# Fitting a Helical Minibinder to YqeC

A protein surface that mixes aromatic rings, exposed backbone and charged groups poses a chemical problem: a binder must cover the nonpolar parts without stranding polar groups away from water. The target here is such a surface on YqeC, a putative selenium-dependent hydroxylase accessory protein from Coriobacteriales, and the binder has 64 residues. All structures and binding outcomes are predictions drawn from modeled interfaces, not measurements.

Target sequence: MGLAEELGIGRGITAVIGSGGKTSLLDALARELDGTVVLTTTTHVLPFGCPVLTDADEKDVEQAFWYSRVVCVGTPTGDGSGKLAAPRLKMRTLSVLADYVLVEADGAARHPLKAHADHEPVIPQEADRVVQVVGASGFGRPVTEAVHRPELFCRLAGCDATDVATPQLVARAVAAEHAAGLRADVLLLSQIAAGGGDDATAFEQALRAEGDQVPVVRWDALA

Starting binder: MSEKEEKIEKLAEKVGQILRNAKYSFRIFKRIKKAEGKGELTPDDLKEFIEKMIENLKKLLKEV

Computed backbone of the complex, before any changes:
């Protein structure tokens, strides 16, 4: 039984926010889901390994689905990065054209952990489900290395930039953002290394100790 | 493999993709009709869908 079911992902629009493992999650969901999938973004994302439709209209997307179950839709950023920005099509229109619309709604600048600025995440109001990703590969690493927006993280967690991003500090920051209104219907703890179960358990316990009841799903990357 | 044979293999794969995706394409077709305000589908709607599939196959045929 698959990751989508564990995360409570159904037909419609799913936004993926947070940090380490979002692209891997989107790829895995696209492979697992039985139906048509649009992969897209409200921010900026590198293209996925499926057909990429730039500046597509409804007919372009409908046409592409004759040849592929999964398509990526967006606009070019034009900055030489190769990234895609948000599509011209509205999220509601995409949800008519596909069984699943998976939206990368947050950037993490390749960090396993992050705090959110005021303009982040950019969750579509139509989102039926919001999955927050926290990368366990960041646990035990210096905040300045593992965390996108480390100064903001430290204010949320009540720590110093010289601190290590322990499961407890990360849970405190995550819980603080949820208490301030950041929407997450489920949290995926990704990038769990072999033997990382103790840190995962510590993170979950620390979340509950902060009064945060968000469901946590562990995603092992092991073969 | 010759350039000609490689083109044939690529076109054949596209035919397979159309056939494998037909059930999903029909679901999309239904959703679009519903979004346009259509009630129950009629036999003419199925004919229209089949014609769309045939048009995609004809595009591939023209490349042969």
């Amino acid at each position: 039984m698959g990751l989508a079911e564990e995360l409570g992902i159904g037909r419609g629009i799913t936004a993926v926010i947070g940090s380490g493992g979002k692209t891997s999650l989107l790829d895995a969901l696209a492979r697992e889901l039985d139906g048509t999938v649009v992969l897209t973004t409200t921010t900026h994302v590198l293209p996925f390994g499926c057909p990429v439709l730039t500046d597509a209209d409804e007919k372009d997307v409908e046409q592409a689905f004759w040849y592929s179950r999964v398509v990526c839709v967006g606009t070019p950023t034009g900055d030489g990065s190769g990234k895609l920005a948000a599509p011209r099509l509205k999220m509601r229109t995409l949800s008519v054209l596909a069984d699943y619309v998976l939206v990368e709604a947050d950037g993490a600048a390749r960090h396993p952990l992050k705090a959110h600025a005021d303009h982040e995440p950019v969750i579509p109001q139509e989102a039926d489900r919001v999955v927050q990703v926290v990368g366990a590969s960041g646990f035990g690493r210096p905040v300045t290395e593992a965390v996108h927006r480390p100064e903001l993280f430290c204010r949320l967690a009540g720590c110093d930039a010289t601190d290590v991003a322990t499961p407890q500090l990360v849970a405190r920051a995550v819980a603080a953002e949820h208490a301030a209104g950041l929407r997450a219907d489920v949290l995926l703890l990704s990038q769990i290394a072999a033997g990382g179960g103790d840190d995962a358990t510590a993170f979950e316990q620390a979340l509950r100790a902060e009064g945060d009841q968000v469901p946590v799903v562990r995603w092992d990357a092991l073969a | 493999m010759s350039e000609k044979e490689e083109k044939i293999e690529k076109l054949a794969e596209k035919v397979g993709q159309i056939l494998r995706n037909a059930k999903y394409s029909f679901r999309i077709f239904k959703r679009i009709k519903k979004a346009e305000g259509k009630g129950e589908l009629t036999p003419d709607d199925l004919k229209e869908f089949i014609e769309k599939m045939i048009e995609n196959l004809k595009k591939l045929l023209k490349e042969v």

Each round edits the running best, initially the starting binder, and is compared with it.

## Helix 1 along the target surface

Round 1. When R31E is introduced, predicted binding is weakened. The binder's Arg31, though close to the target's Arg11, forms a salt bridge with target Asp99 and a hydrogen bond to the backbone of target Val96. Glutamate keeps neither, which probably outweighs any benefit of a negative charge near Arg11.

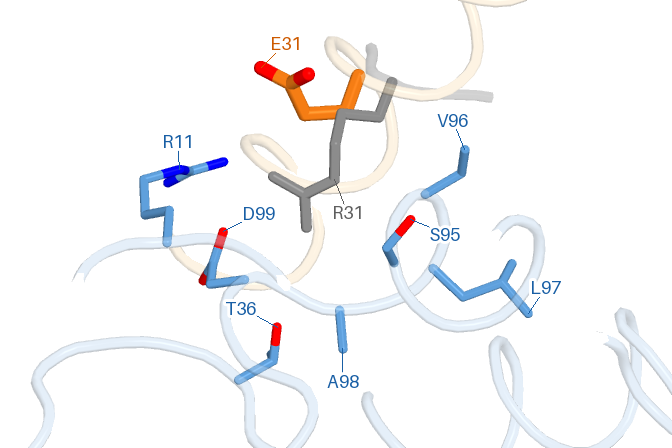
R31E near target Arg11, Val96 and Asp99, with the old side chain gray, the new one orange and target residues blue. Here and below, any dashes link polar atoms that lie close in one sampled model; a bond that most other predictions lack is treated as absent in the text.

Round 2. Once I18W+N21Y is introduced, the binder is predicted to become much weaker. Its Trp18 gains a backbone hydrogen bond with target Trp66 but leaves target Tyr67. Its Tyr21 spreads over target Thr36, Phe65 and Trp66, giving up the asparagine's hydrogen bond to the Trp66 backbone. The rings may be too bulky, though neither is tested alone.

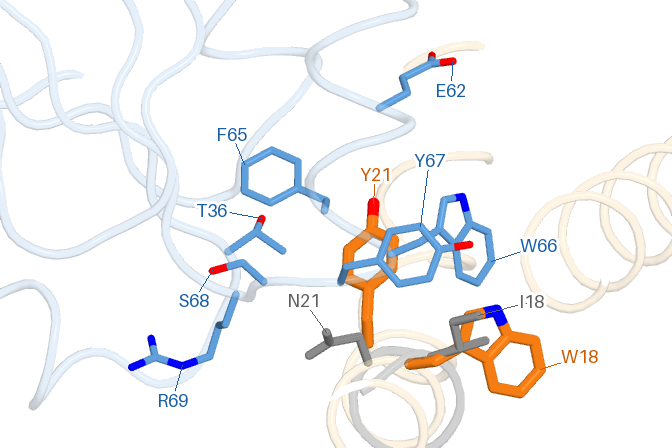
I18W+N21Y beside target Thr36, Phe65, Trp66 and Tyr67.

Round 3. Introducing Y24W is expected to lower binding. Either ring at this binder position rests against target Gly35, Thr36 and Arg69, but only tyrosine hydrogen-bonds to target Asp34. Its hydroxyl therefore seems to matter more than extra aromatic surface.

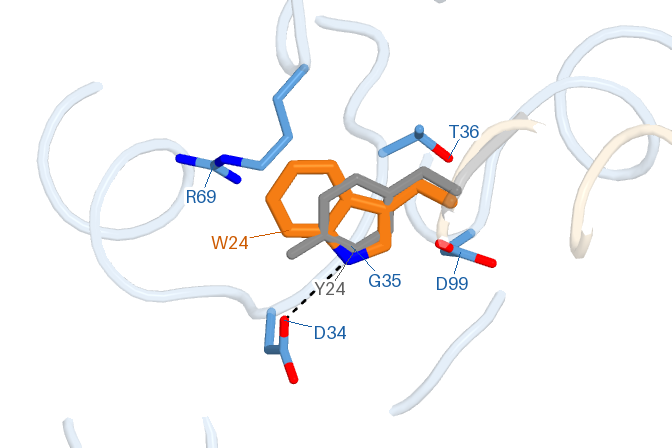
Y24W with target Asp34, Gly35, Thr36 and Arg69.

Round 4. The I32W variant is predicted to bind far less tightly than the running best. The binder's Ile32 lies against target Glu62 and Leu97, whereas tryptophan meets Glu58 and Val96 instead. The shift suggests that the large ring does not fit the isoleucine's space.

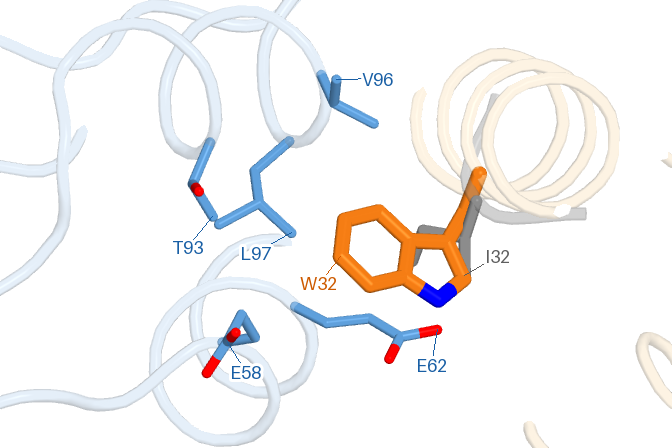
I32W among target Glu58, Glu62, Val96 and Leu97.

## The aromatic patch and the Val96 edge

Round 5. When I18V+A35V is introduced, predicted binding improves, and this pair is carried forward. The binder's Val18 stays against target Trp66 and Tyr67 and adds a backbone hydrogen bond with Trp66, while its Val35 offers target Val96 more nonpolar surface than alanine does. Trp18 makes that backbone bond too, so the bond alone is an unlikely explanation. Either valine could be responsible.

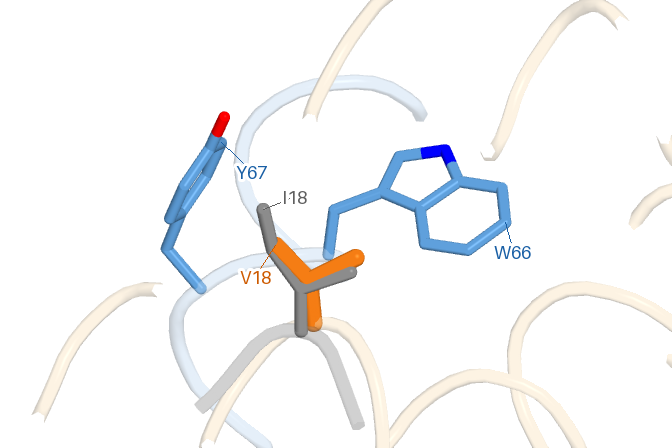
I18V against target Trp66 and Tyr67.

Round 6. With N21S+F49L, the binder becomes weaker in the model. Its Ser21 hydrogen-bonds to the backbone of target Phe65 as well as Trp66, and its Leu49 still touches Trp66. Smaller side chains may cover that ring less well, but the contacts give no clear cause.

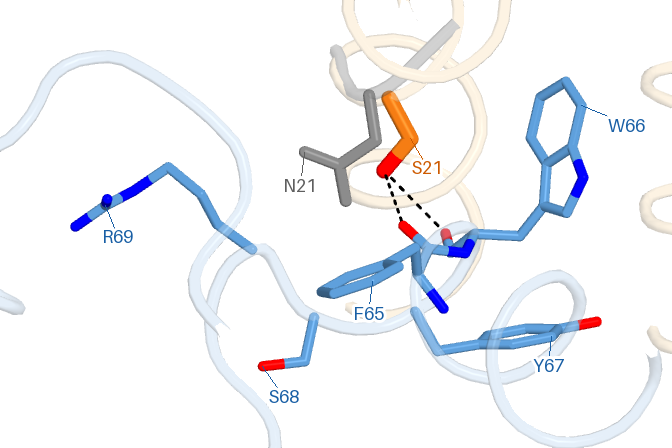
N21S beside target Phe65 and Trp66.

Round 7. Introducing K59I is expected to leave binding about the same, and the edit is not kept. The binder's lysine only grazes target Gln63, and isoleucine only brushes Gln63 and Tyr67. The position appears too peripheral for a hydrophobic group to help.

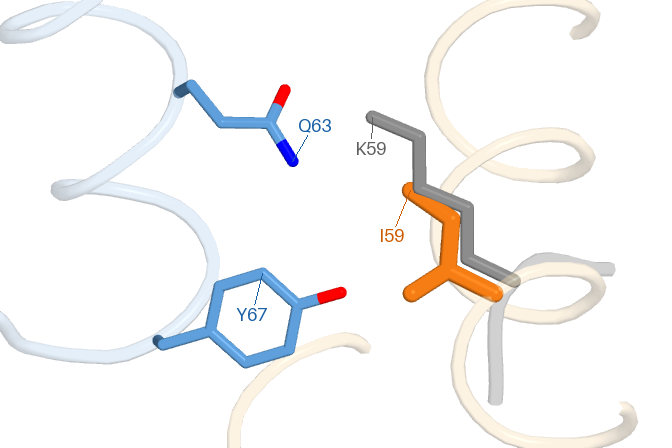
K59I near target Gln63 and Tyr67.

Round 8. The R31Q variant has lower predicted affinity than the running best. The binder's glutamine keeps the hydrogen bond to the backbone of target Val96, but loses the one to Ala98 and the salt bridge with Asp99. A neutral donor seems to do only part of arginine's job.

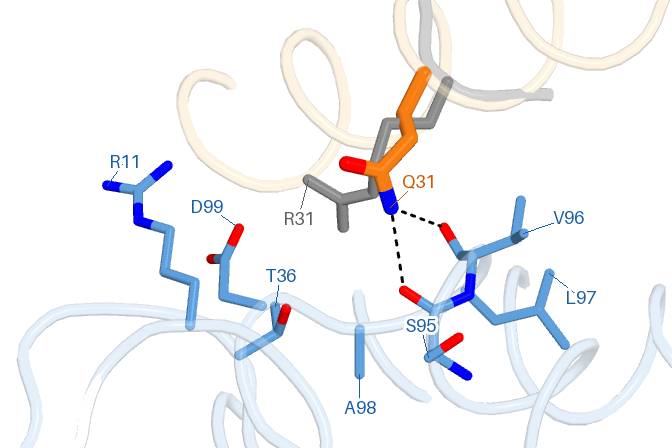
R31Q with target Val96, Ala98 and Asp99.

Round 9. When K14I+Q17I+I32M is introduced, modeled binding is greatly weakened. The binder's new isoleucines still meet target Tyr67, and its Met32 still meets target Leu97. The contacts are unchanged in kind, so they do not explain the drop or single out an edit.

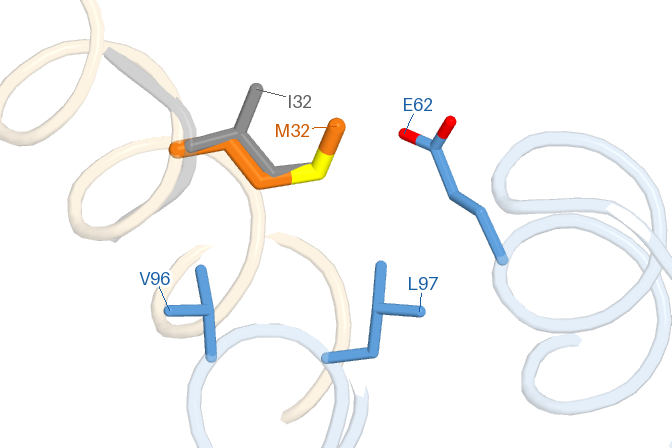
I32M near target Glu62, Val96 and Leu97.

Round 10. Once S25V+R27K+I28K is introduced, a much weaker binder is predicted. Its Val25 touches target Phe65 and Trp66, but its Lys27 loses arginine's salt bridge with target Asp99. Its Lys28 leaves target Phe65 and hydrogen-bonds to the Val96 backbone, placing a charge beside nonpolar Leu97. The lost bridge and the new charge are both plausible costs.

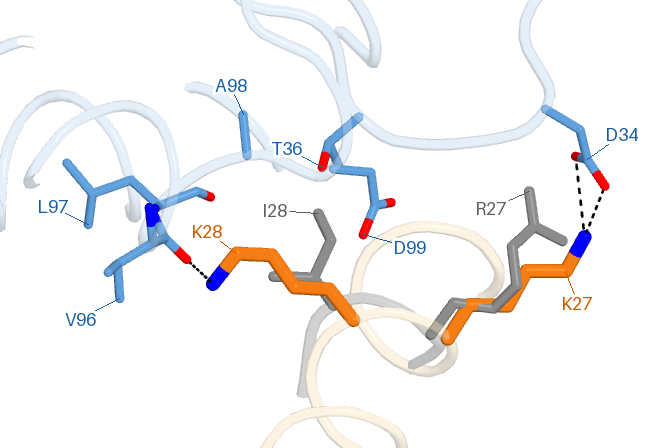
R27K+I28K near target Asp34, Val96, Leu97 and Asp99, with the old binder laid onto the new pose.

## Both helices around the target's Trp66

Round 11. Introducing Q17N+M53L+N56Q is expected to raise binding, and this variant becomes the running best. The binder's Asn17 stays against target Tyr67 and its Leu53 against target Trp66. Its Gln56 keeps the side-chain hydrogen bonds to target Gln63 and Tyr67, though other contacts with Tyr67 lapse. A subtly better fit is possible, but the contacts do not reveal the source of the gain.

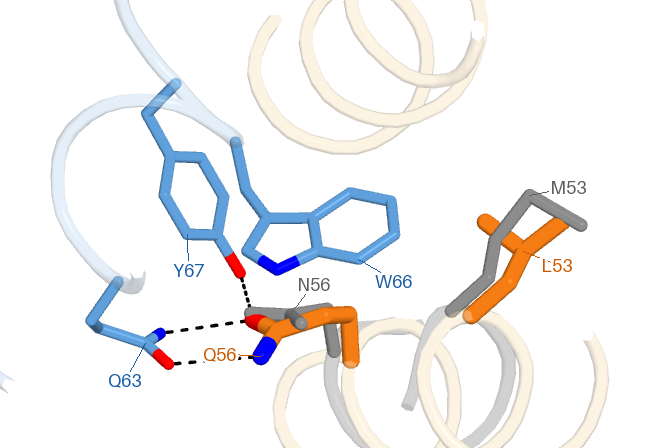
M53L+N56Q with target Gln63, Trp66 and Tyr67.

Round 12. The R27K+K52Y+L53V variant binds far less tightly than the running best in the model. The binder's Tyr52 gains a hydrogen bond to target Glu62 and leans on target Trp66, which its Val53 also touches. Its Lys27, however, loses the bridge to target Asp99 and finds no stable partner. This echoes round 10, although R27K is isolated in neither.

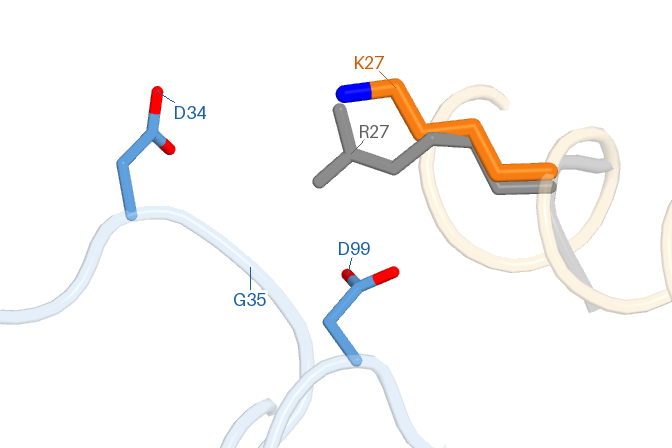
R27K near target Asp34, Gly35 and Asp99.

Round 13. When S25N is introduced, predicted binding improves, and the edit is retained. The binder's asparagine stays against target Trp66 and adds a hydrogen bond to the backbone of target Phe65. Its amide extends farther than serine's hydroxyl, which probably lets it satisfy a backbone group that serine cannot reach.

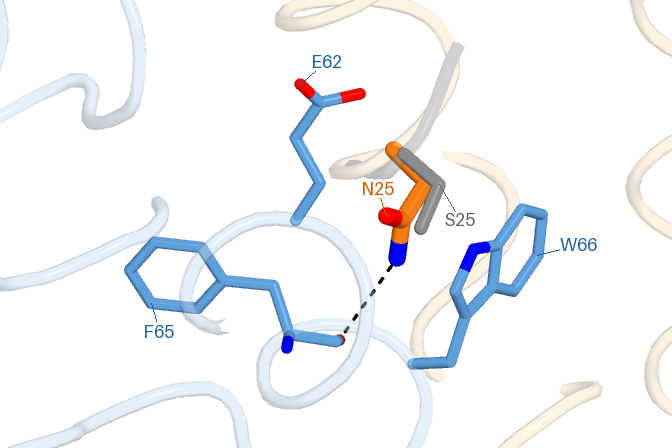
S25N beside target Phe65 and Trp66.

Round 14. Once Q56S is introduced, the binder's computed affinity falls. Its serine touches target Trp66 and Tyr67, with a backbone hydrogen bond to the latter, but glutamine's side-chain bonds to target Gln63 and Tyr67 disappear. Asparagine also makes those bonds, so serine is probably too short.

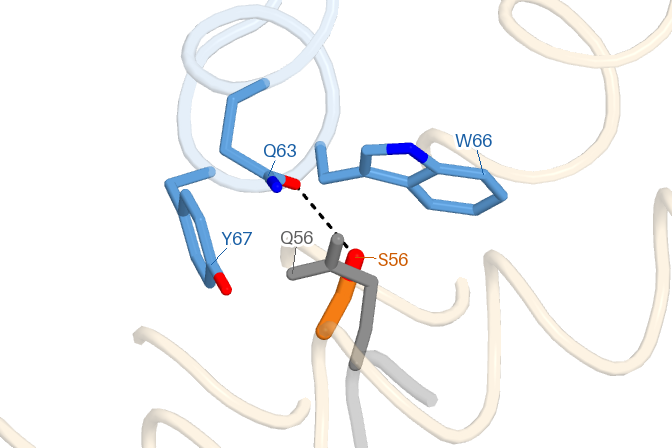
Q56S with target Gln63, Trp66 and Tyr67.

## The loop near Asp99 and the middle of helix 1

Round 15. Introducing R31H+Q56N is expected to lower binding sharply. The binder's Asn56 preserves the hydrogen bonds to target Gln63 and Tyr67. Its His31 rests against target Arg11 and Val96 but loses the Asp99 salt bridge and the backbone bonds to Val96 and Ala98. That makes histidine the likelier cause, although Q56N may contribute.

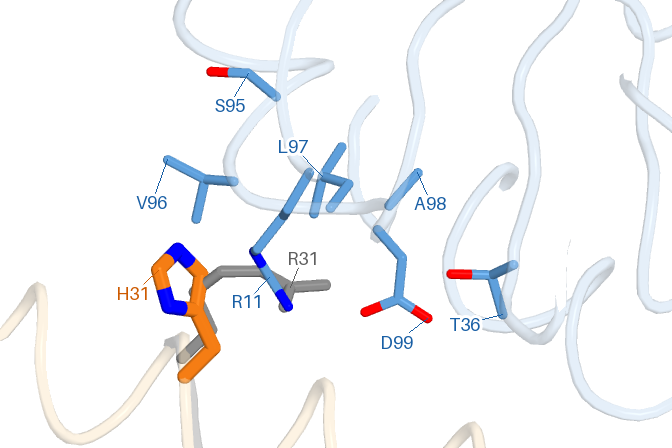
R31H among target Arg11, Val96, Ala98 and Asp99.

Round 16. The R31L variant is predicted to bind much less tightly than the running best. The binder's leucine keeps nonpolar contact with target Val96 but can form none of arginine's polar links. Every replacement tried here loses the bridge to target Asp99, suggesting that a long, positively charged donor is needed.

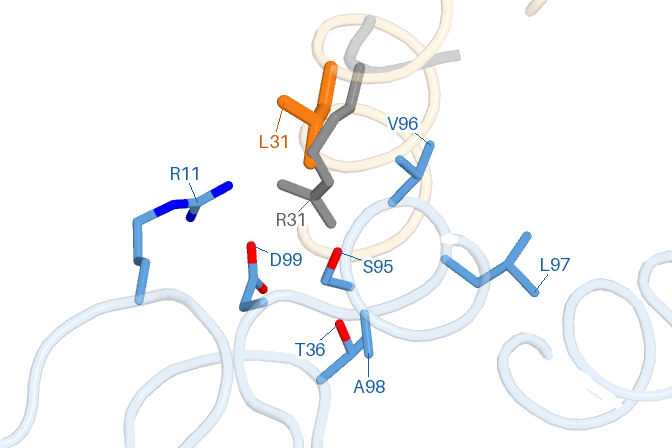
R31L near target Val96, Ala98 and Asp99.

Round 17. When A22V+I28A is introduced, predicted binding is essentially unchanged, and the running best stands. Binder position 22 only skims target Trp66 before and after. The binder's Ala28 leaves target Phe65 and scarcely reaches Leu97. Isoleucine's bulk thus seems dispensable, unless the valine compensates for it.

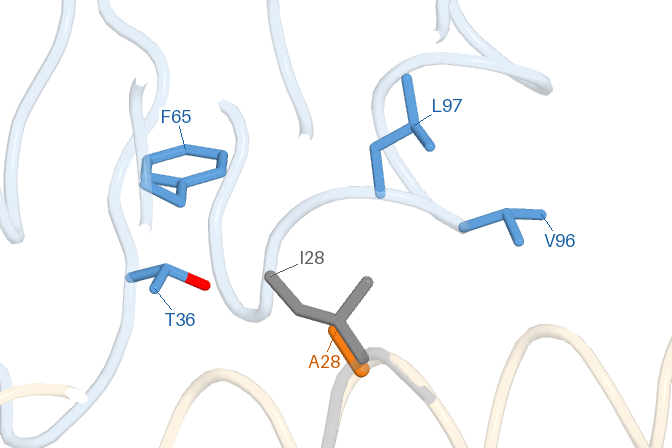
I28A near target Phe65 and Leu97.

Round 18. Once N25F+L53I is introduced, the modeled binder becomes far weaker. Its Phe25 touches target Glu62 and Trp66 but cannot hydrogen-bond to the Phe65 backbone. Its Ile53 still meets Trp66, while its Phe49 loses contact with that ring. The missing hydrogen bond fits round 13, but disturbed packing could also matter.

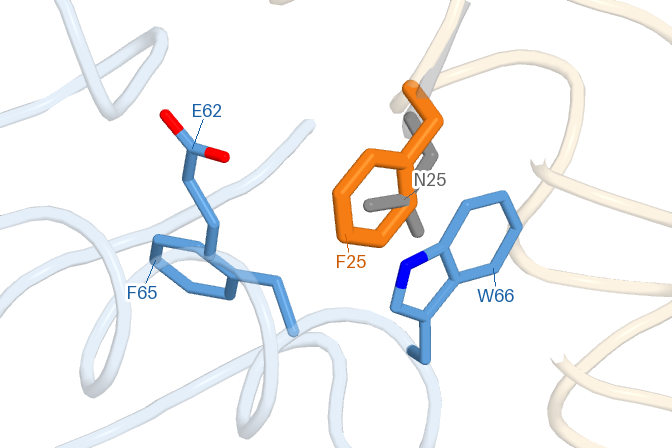
N25F with target Glu62, Phe65 and Trp66.

## The interface as a whole

The best design overall comes from round 13 and carries Q17N+I18V+S25N+A35V+M53L+N56Q. It is predicted to bind far better than the starting binder, and its interface is modeled with confidence.

Final binder: MSEKEEKIEKLAEKVGNVLRNAKYNFRIFKRIKKVEGKGELTPDDLKEFIEKLIEQLKKLLKEV

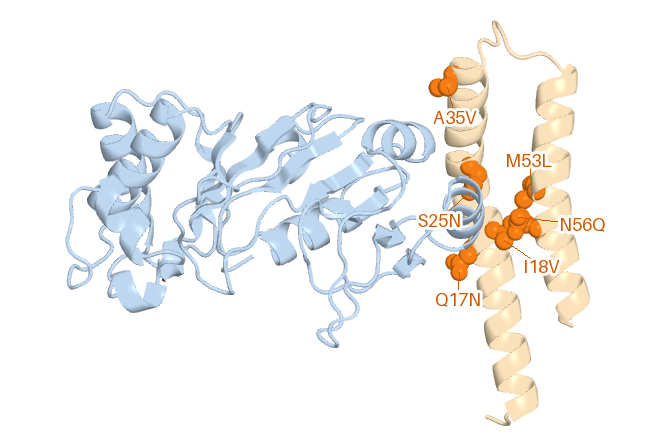
The final complex, with the target pale blue, the binder pale orange and side chains that differ from the start as orange spheres.

The predictions favor a binder that surrounds the target's Trp66 and Tyr67 with close-fitting nonpolar groups, here Val18, Phe49, Leu53 and Leu60, bordered by Lys14 and Asn17. They favor amides at binder positions 21, 25 and 56, which hydrogen-bond to the target's Trp66 backbone, its Phe65 backbone, and its Gln63 and Tyr67, respectively. Along the target's loops, they favor the hydroxyl of binder Tyr24 for Asp34 and, most clearly, binder Arg31 for Asp99 and the nearby backbone. Binder Arg27, bridging target Asp34 and Asp99, and binder Val35, against target Val96, have support only from combined edits.

The predictions disfavor replacing the binder's Arg31, shortening its position 56 to serine, or putting tryptophan at 24 or 32. Less certainly, they disfavor large rings at 18, 21 and 25, lysine at 27 or 28, and β-branched side chains at 53. Binder positions 22 and 59 appear tolerant, and 28 may accept a small nonpolar residue. Overall, they favor side chains of the right reach and hydrogen-bonding ability over added hydrophobic bulk.